# Nanobody recognition of a Eubacteriales HTH domain-containing protein

The target is a helix-turn-helix (HTH) domain-containing protein from Eubacteriales, and the binder is a nanobody of 122 residues. Every structure and binding effect described here is computed rather than measured.

Target sequence: MEIFTSALYNALGVGHKNAQTRRELCKRLGCSDRMLRKGIEILRLDYAILSRDDGKGYYLPETTDAGRADAKRWSKRQDRRVQAIRAAQAGALKFATGWKEPKGIYGQISMFRDGGQRDGEGTEGKRKARRA

Starting nanobody: EVQLVESGGGLVQPGGSLTLSCAASGSISSFNIVAWYRQAPGKKRELVAGIRSGGGTLYMDSVKGRFTISRDNAKNSVYLQMNSLRAEDTAVYYCAAFKMRDGSGGPAPVYWGQGTLVTVSS

Co-folded model of the target and the binder:
Amino acid sequence: MEIFTSALYNALGVGHKNAQTRRELCKRLGCSDRMLRKGIEILRLDYAILSRDDGKGYYLPETTDAGRADAKRWSKRQDRRVQAIRAAQAGALKFATGWKEPKGIYGQISMFRDGGQRDGEGTEGKRKARRA
Amino acid sequence: EVQLVESGGGLVQPGGSLTLSCAASGSISSFNIVAWYRQAPGKKRELVAGIRSGGGTLYMDSVKGRFTISRDNAKNSVYLQMNSLRAEDTAVYYCAAFKMRDGSGGPAPVYWGQGTLVTVSS
Repeated sequence: MEIFTSALYNALGVGHKNAQTRRELCKRLGCSDRMLRKGIEILRLDYAILSRDDGKGYYLPETTDAGRADAKRWSKRQDRRVQAIRAAQAGALKFATGWKEPKGIYGQISMFRDGGQRDGEGTEGKRKARRA
Repeated sequence: EVQLVESGGGLVQPGGSLTLSCAASGSISSFNIVAWYRQAPGKKRELVAGIRSGGGTLYMDSVKGRFTISRDNAKNSVYLQMNSLRAEDTAVYYCAAFKMRDGSGGPAPVYWGQGTLVTVSS
């Protein structure tokens, strides 16, 4: 594994303009997509490996103020993903502790009021409906 | 611009031995890693063994104890000594060389040889 991750690190380009897709990297390194993804995961424990905003390529940040800004923006995108995953767990974690789910969404005739949902951050269509 | 040429492939009986050679047109001391890959018919190419410029080696589990990678910087060559060969070792073997990234920020080049066929058959 160490030899492959070393080859992978050296195959990465510096700067956004030198980003390479997973397919390009797999072809150049002679590896499967699974091995590439594992290599990126391992390298990211100690090294900044960023991806383009469109998700179509990996690169190393420049050792400049611009590169540091890129790494910061990338990190903020990851923070938002983590927060979304934690939010998605909320219902299951509450259920696991015996919290009683609100009535009126499924199999209920009435709800508390129109605003009688519990204090949830998400409306079912809101941010994630969000997604389009 | 750098060319790699594999040699030493051939037909061998199970339990036999072969030595593969990978000769480079330039100095192999400028490469971070030189590696042997293989591709059997109908299968994906897989990393078999690798050697760093500093001498560190890696082997896939199925070849550990049977294969040995080595380098000779004076001859610009890397070798794969294959012992105790099995039918499942039948494949085209490729040499690959990975350069270090230079100061331009561009990706470091990777060079591939054309391959040498190893057939292990009774």

Residues are numbered sequentially along each chain, without an antibody numbering scheme. The site on the target spans the first helix and its approach (M1 to A11), the following loop (L12 to Q20), and the end of a second helix around R28, L29 and G30. In the starting model, the nanobody's CDR1 and CDR2 meet the first helix, CDR3 reaches the loop and both helices, and framework residues lie against the end of the second helix. Each round edits the best design so far, called the parent.

## Round 1: G50W and R101M

With G50W and R101M applied, predicted binding is reduced, and the parent stays. Binder R101 hydrogen-bonds to the backbone of target Y9 and L12, which a methionine side chain cannot replicate. G50 only grazes target I3, and tryptophan may be too bulky there. The variant has no reliable pose, and either edit could be responsible.

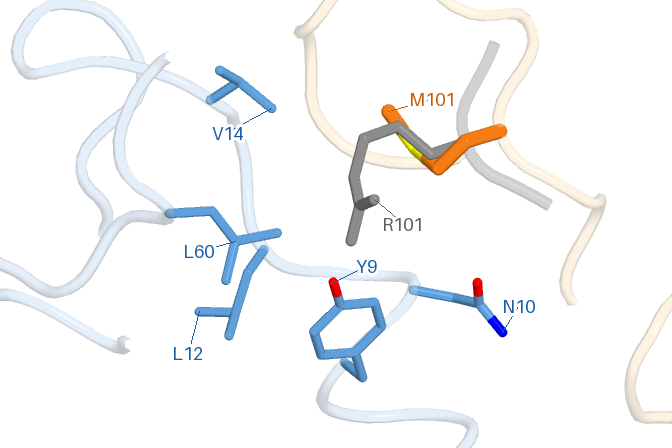
R101M beside target Y9, N10, L12, V14 and L60, with the old side chain gray, the new one orange and target residues blue. The close-ups each come from a single predicted structure, whose polar contacts are dashed; a bond that most other predictions lack is treated as absent in the text.

## Round 2: G50D and G56S

Here G50D and G56S are examined. Computed binding is diminished, and neither is kept. Both glycines lie at the fringe of target I3, and the variant cannot be placed with confidence. Polar groups may be unwelcome near that hydrocarbon side chain, or CDR2 may need glycine's backbone freedom.

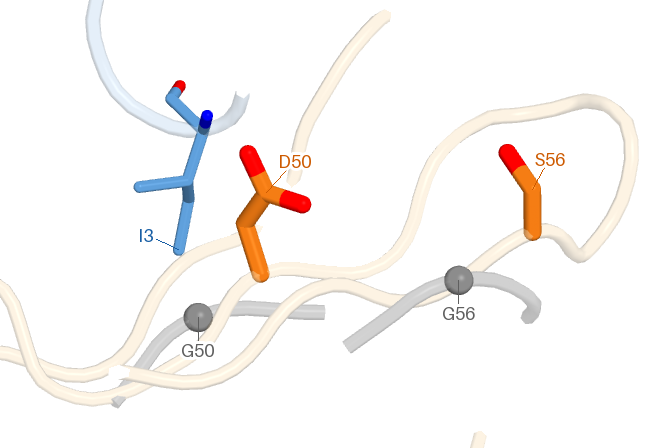
G50D and G56S near target I3.

## Round 3: V110L

V110L is predicted to make the nanobody a looser binder than the parent, so valine remains. V110 rests against target R28, whereas the leucine variant finds no dependable pose. Since both side chains are hydrophobic, leucine's longer reach or different branching is the likely difficulty.

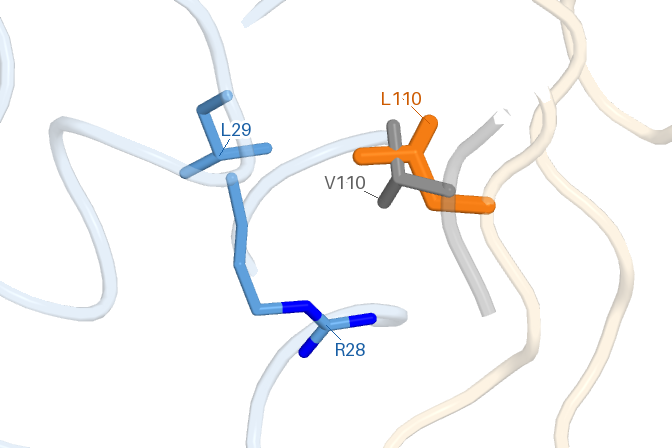
V110L beside target R28 and L29.

## Round 4: P107S

With P107S applied, modelled binding is reduced, and the edit is dropped. The proline ring sits against G13, N18 and Q20 in the target's loop. Serine trades that nonpolar surface for a hydroxyl that may lack a partner, although its pose is too uncertain to tell.

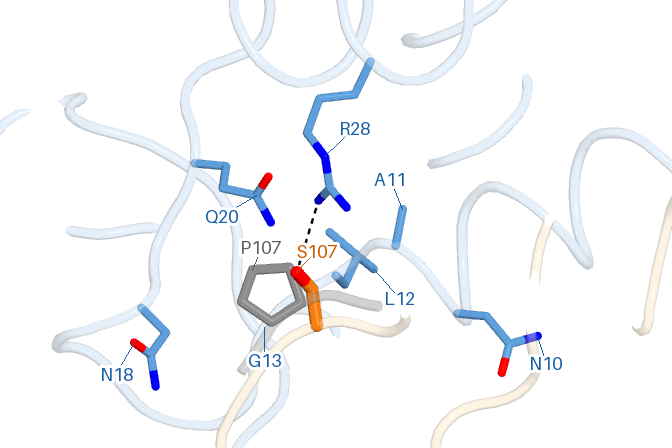
P107S with target N10 to G13, N18, Q20 and R28.

## Round 5: P107G

Here P107G is examined. Predicted binding is essentially unaffected, and the parent is retained. Glycine gives up proline's packing and merely brushes target N10 to G13 and R28. The ring therefore seems dispensable in this parent, suggesting that serine's penalty comes from the polar side chain it adds.

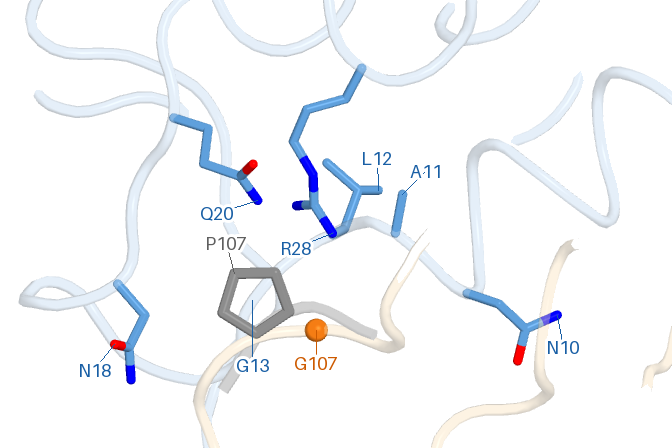
P107G with target N10 to G13, N18, Q20 and R28.

## Round 6: G106L

G106L is expected to make the nanobody a tighter binder, and the variant becomes the parent. Leucine, like the glycine before it, only skims target G13 and N18, while binder P107 loses its packing against N18. These contacts do not explain the gain. One possibility is that replacing a glycine restrains CDR3 in a useful shape.

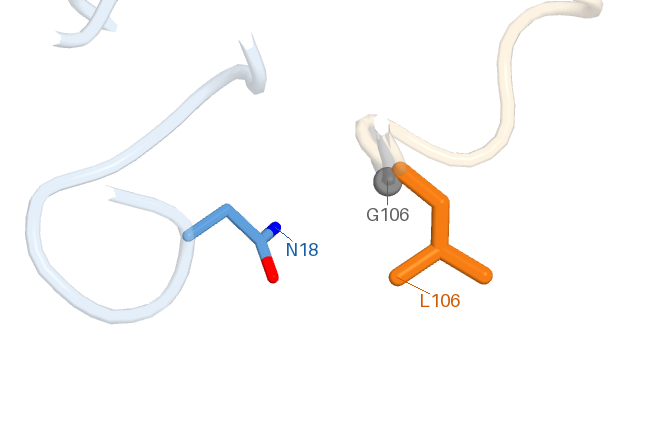
G106L near target N18.

## Round 7: A108L

With A108L applied, predicted binding is sharply reduced, so alanine stays. A108 lies against target N10, and its backbone hydrogen-bonds to the N10 backbone and to target R28. The leucine variant has no credible pose. Where main chains approach this closely, a larger side chain probably pushes them apart.

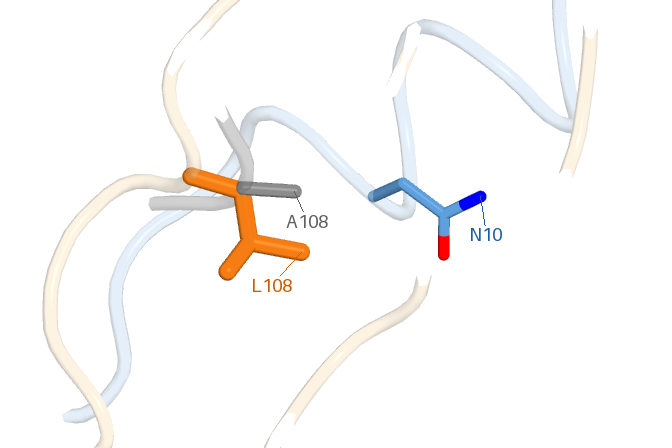
A108L beside target N10.

## Round 8: P107S

Here P107S is examined again, now alongside L106. Computed binding is greatly diminished, and proline is kept. The ring's contacts with target G13 and Q20 give way to serine's contact with target A11, which suggests that this part of CDR3 sits differently.

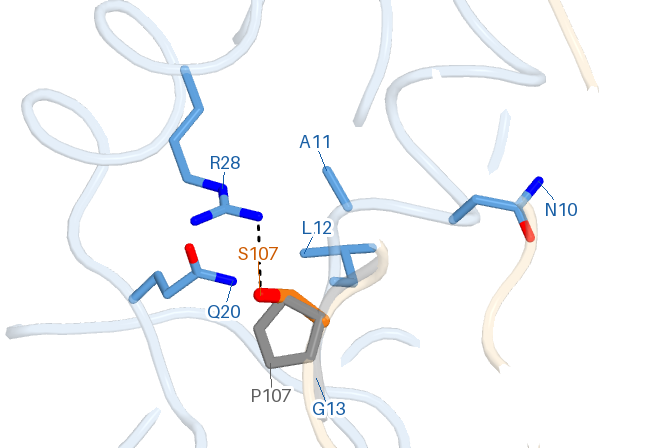
P107S with target N10 to G13, Q20 and R28.

## Round 9: R52F and P109D

R52F and P109D are predicted to make the nanobody a tighter binder, and both are carried forward. In the parent, R52 forms a salt bridge with target E2 and leans on target I3. Phenylalanine gives up the charge pair and lies against target I3 and S6. New packing also appears between binder L47 and target I3, binder L58 and target E2, and binder R101 and target V14.

Position 109 makes only glancing contact with target R28 before and after. Aromatic packing on the first helix is a plausible source of the gain, but aspartate could also attract R28 at a distance, and neither edit is tested alone.

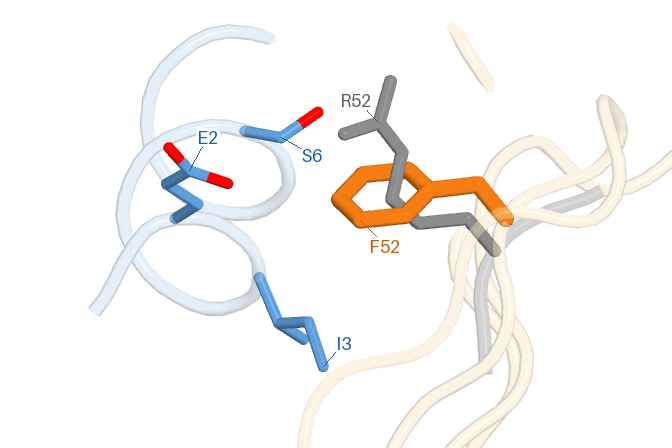
R52F beside target E2, I3 and S6.

## Round 10: N32D

With N32D applied, modelled binding is severely reduced, and the edit is discarded. Binder N32 hydrogen-bonds to target S6, while the variant yields no trustworthy pose. Aspartate is nearly the same size, so its negative charge or its inability to donate a hydrogen bond is the likely cause.

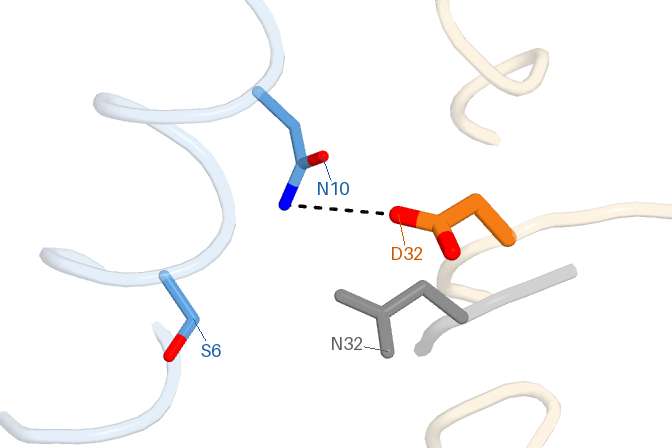
N32D beside target S6 and N10.

## Round 11: I33F and R101T

Here I33F and R101T are examined. Predicted binding is greatly diminished, and the parent stands. Binder I33 fits against target I3, S6 and A7, where phenylalanine may crowd the helix. Binder R101 hydrogen-bonds to the backbone of target Y9 and L12, bonds through its own backbone to N10, and lies along V14. Threonine is probably too short to span these. With no reliable pose, the two effects cannot be separated.

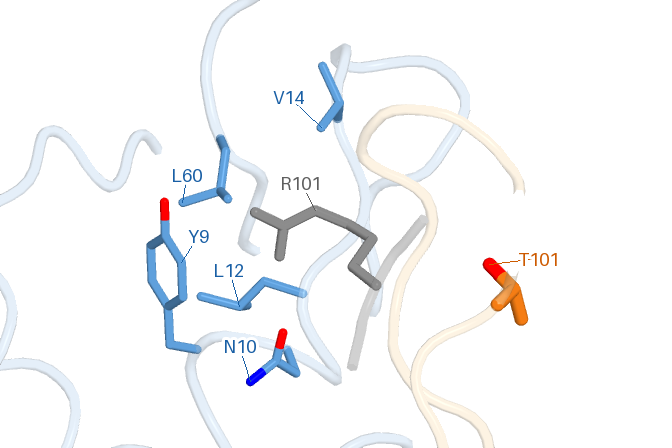
R101T, with the variant laid onto the parent's pose, beside target Y9, N10, L12, V14 and L60.

## Round 12: L58E

L58E is expected to make the nanobody a tighter binder, and this variant takes over as parent. Leucine offers only packing against target E2 and I3. Glutamate packs against target M1 and I3 and hydrogen-bonds to the backbone of M1, E2 and I3.

The beginning of a helix exposes backbone NH groups and carries partial positive charge, so the carboxylate plausibly acts as a cap. The gain comes despite loss of the hydrogen bond between binder N32 and target S6, which suggests that N32D does more harm than simply removing that bond.

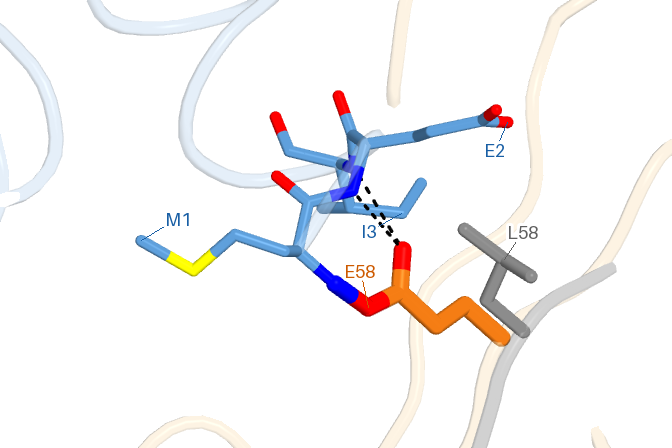
L58E beside target M1, E2 and I3.

## Round 13: I51M

With I51M applied, predicted binding is maintained, and the parent is unchanged. Either side chain scarcely reaches target I3, consistent with a peripheral role. Binder N32 regains its bond to target S6 without evident benefit.

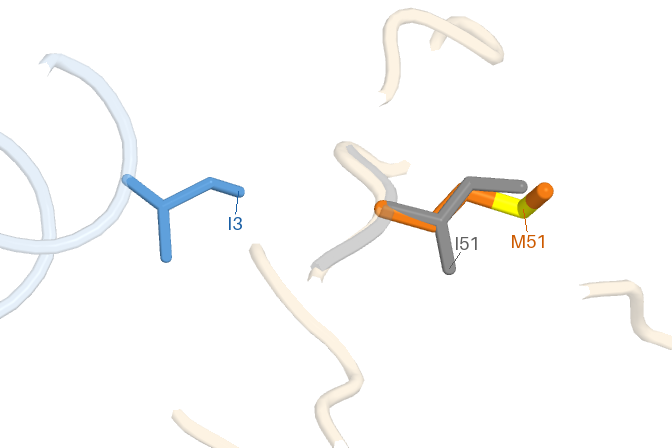
I51M near target I3.

## Round 14: L106I

Here L106I is examined. Computed binding is about the same, and leucine stays. Leucine grazes target G13 and N18, and isoleucine only N18. Binder P107 adds packing against target L12 and N18, and binder N32 again bonds to target S6. Position 106 appears to accept either branching pattern.

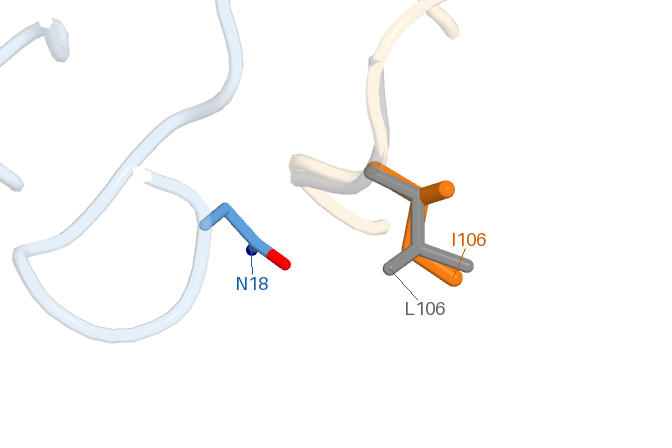
L106I near target N18.

## Round 15: F52L and M100F

F52L and M100F are predicted to make the nanobody a looser binder, and both are set aside. F52 covers target E2, I3 and S6, whereas leucine reaches only I3, although binder E58 picks up packing against E2. Position 100 contacts target N10 with either side chain. The smaller footprint at 52 may explain the loss, but M100F could contribute.

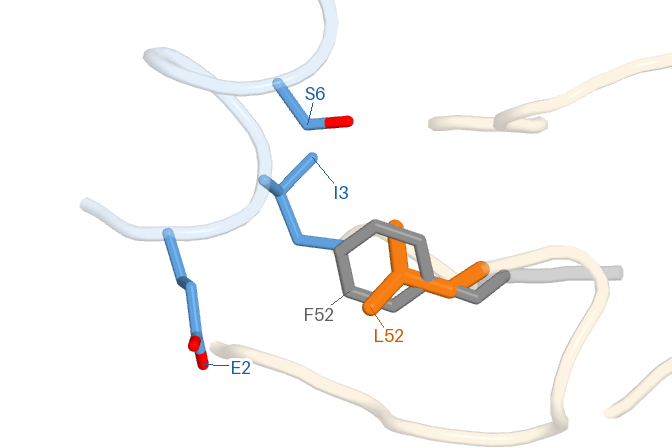
F52L beside target E2, I3 and S6.

## Round 16: F52Q and E58K

With F52Q and E58K applied, modelled binding is sharply reduced, and neither is adopted. The variant has no well-defined pose. Glutamine removes the aromatic face that covers target E2, I3 and S6, and lysine brings a positive charge where glutamate bonds to the backbone of target M1 to I3. Either change could account for the decline.

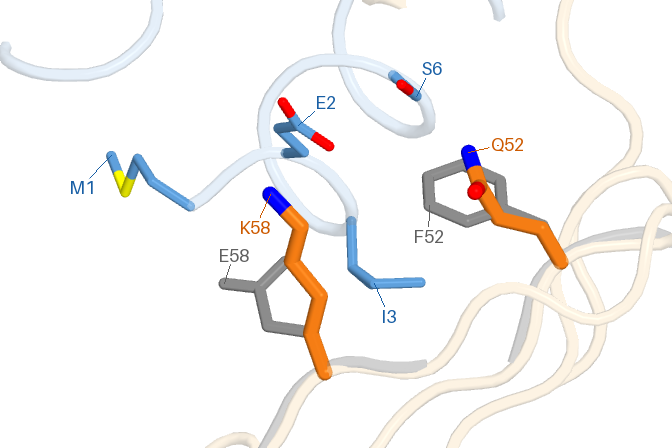
E58K and F52Q, with the variant laid onto the parent's pose, beside target M1, E2, I3 and S6.

## Round 17: P107N

Here P107N is examined. Predicted binding is greatly diminished, so proline remains. P107 nestles against target G13 and Q20, while the asparagine variant cannot be placed reliably. Together with the serine and glycine results, this suggests that the site tolerates the absence of a side chain better than a polar one.

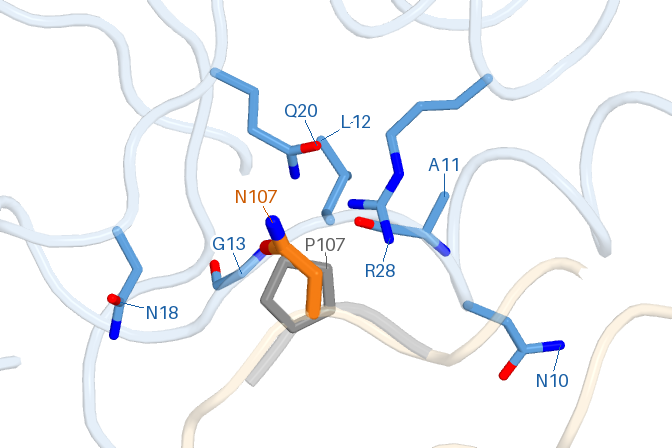
P107N with target N10 to G13, N18, Q20 and R28.

## Round 18: A108E

A108E is expected to make the nanobody a far looser binder, and it is rejected. Position 108 keeps its backbone hydrogen bond to target R28 but loses its bond and packing with target N10. Binder M100 and R101 also lose their hold on N10, and R101 its packing against target V14. New contacts of binder Y37 with target G30 and binder P107 with target N18 do not compensate. As with leucine, size is the likely problem.

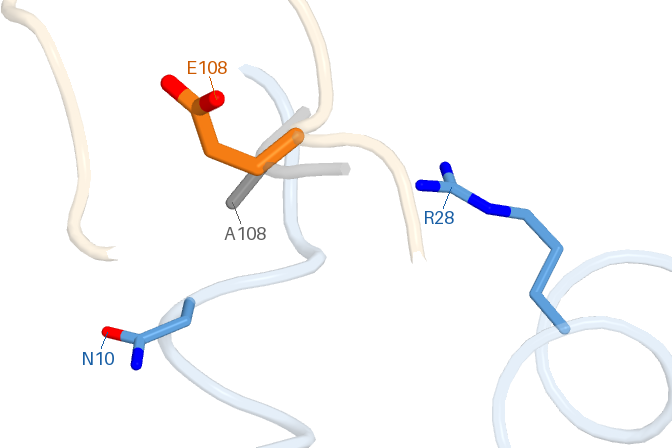
A108E beside target N10 and R28.

## The final design

The best design is the round 12 variant, carrying R52F, L58E, G106L and P109D. It is predicted to bind far better than the starting nanobody, and its interface is modelled with confidence.

Final nanobody: EVQLVESGGGLVQPGGSLTLSCAASGSISSFNIVAWYRQAPGKKRELVAGIFSGGGTEYMDSVKGRFTISRDNAKNSVYLQMNSLRAEDTAVYYCAAFKMRDGSGLPADVYWGQGTLVTVSS

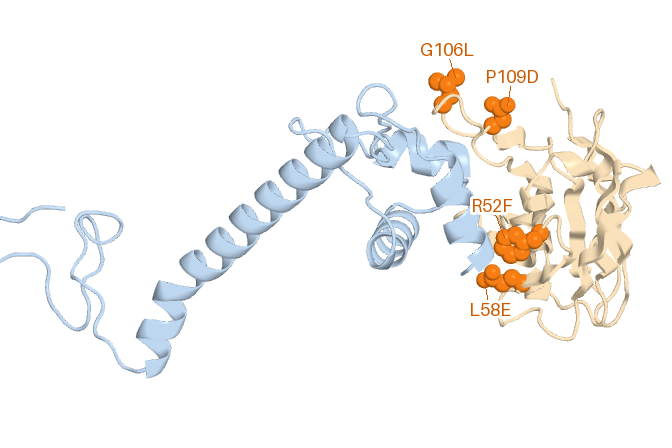
The whole final complex, with the target pale blue, the binder pale orange and side chains that differ from the start as orange spheres.

## What this target wants from a binder

At the target's first helix, the predictions favor a carboxylate at binder position 58 to meet the exposed backbone, with hydrophobic packing around target I3 from binder I33, L47 and F52. The case for an aromatic ring at 52 rests on paired edits.

Along target Y9 to N18, they favor a close-fitting CDR3 rich in backbone hydrogen bonds, made through binder R101, G105 and A108. This suggests a long hydrogen-bond donor at 101, again on the evidence of paired edits, and a small side chain at 108. Proline suits 107, with glycine tolerated in the starting design, and leucine or isoleucine suits 106. Binder F98, V110 and W112 cover target R28 to G30, with valine preferred to leucine at 110.

The predictions disfavor bulk at binder position 108, serine or asparagine at 107, and aspartate at 32. They also counsel caution in replacing binder G50 or R101, or in reversing the charge at 58.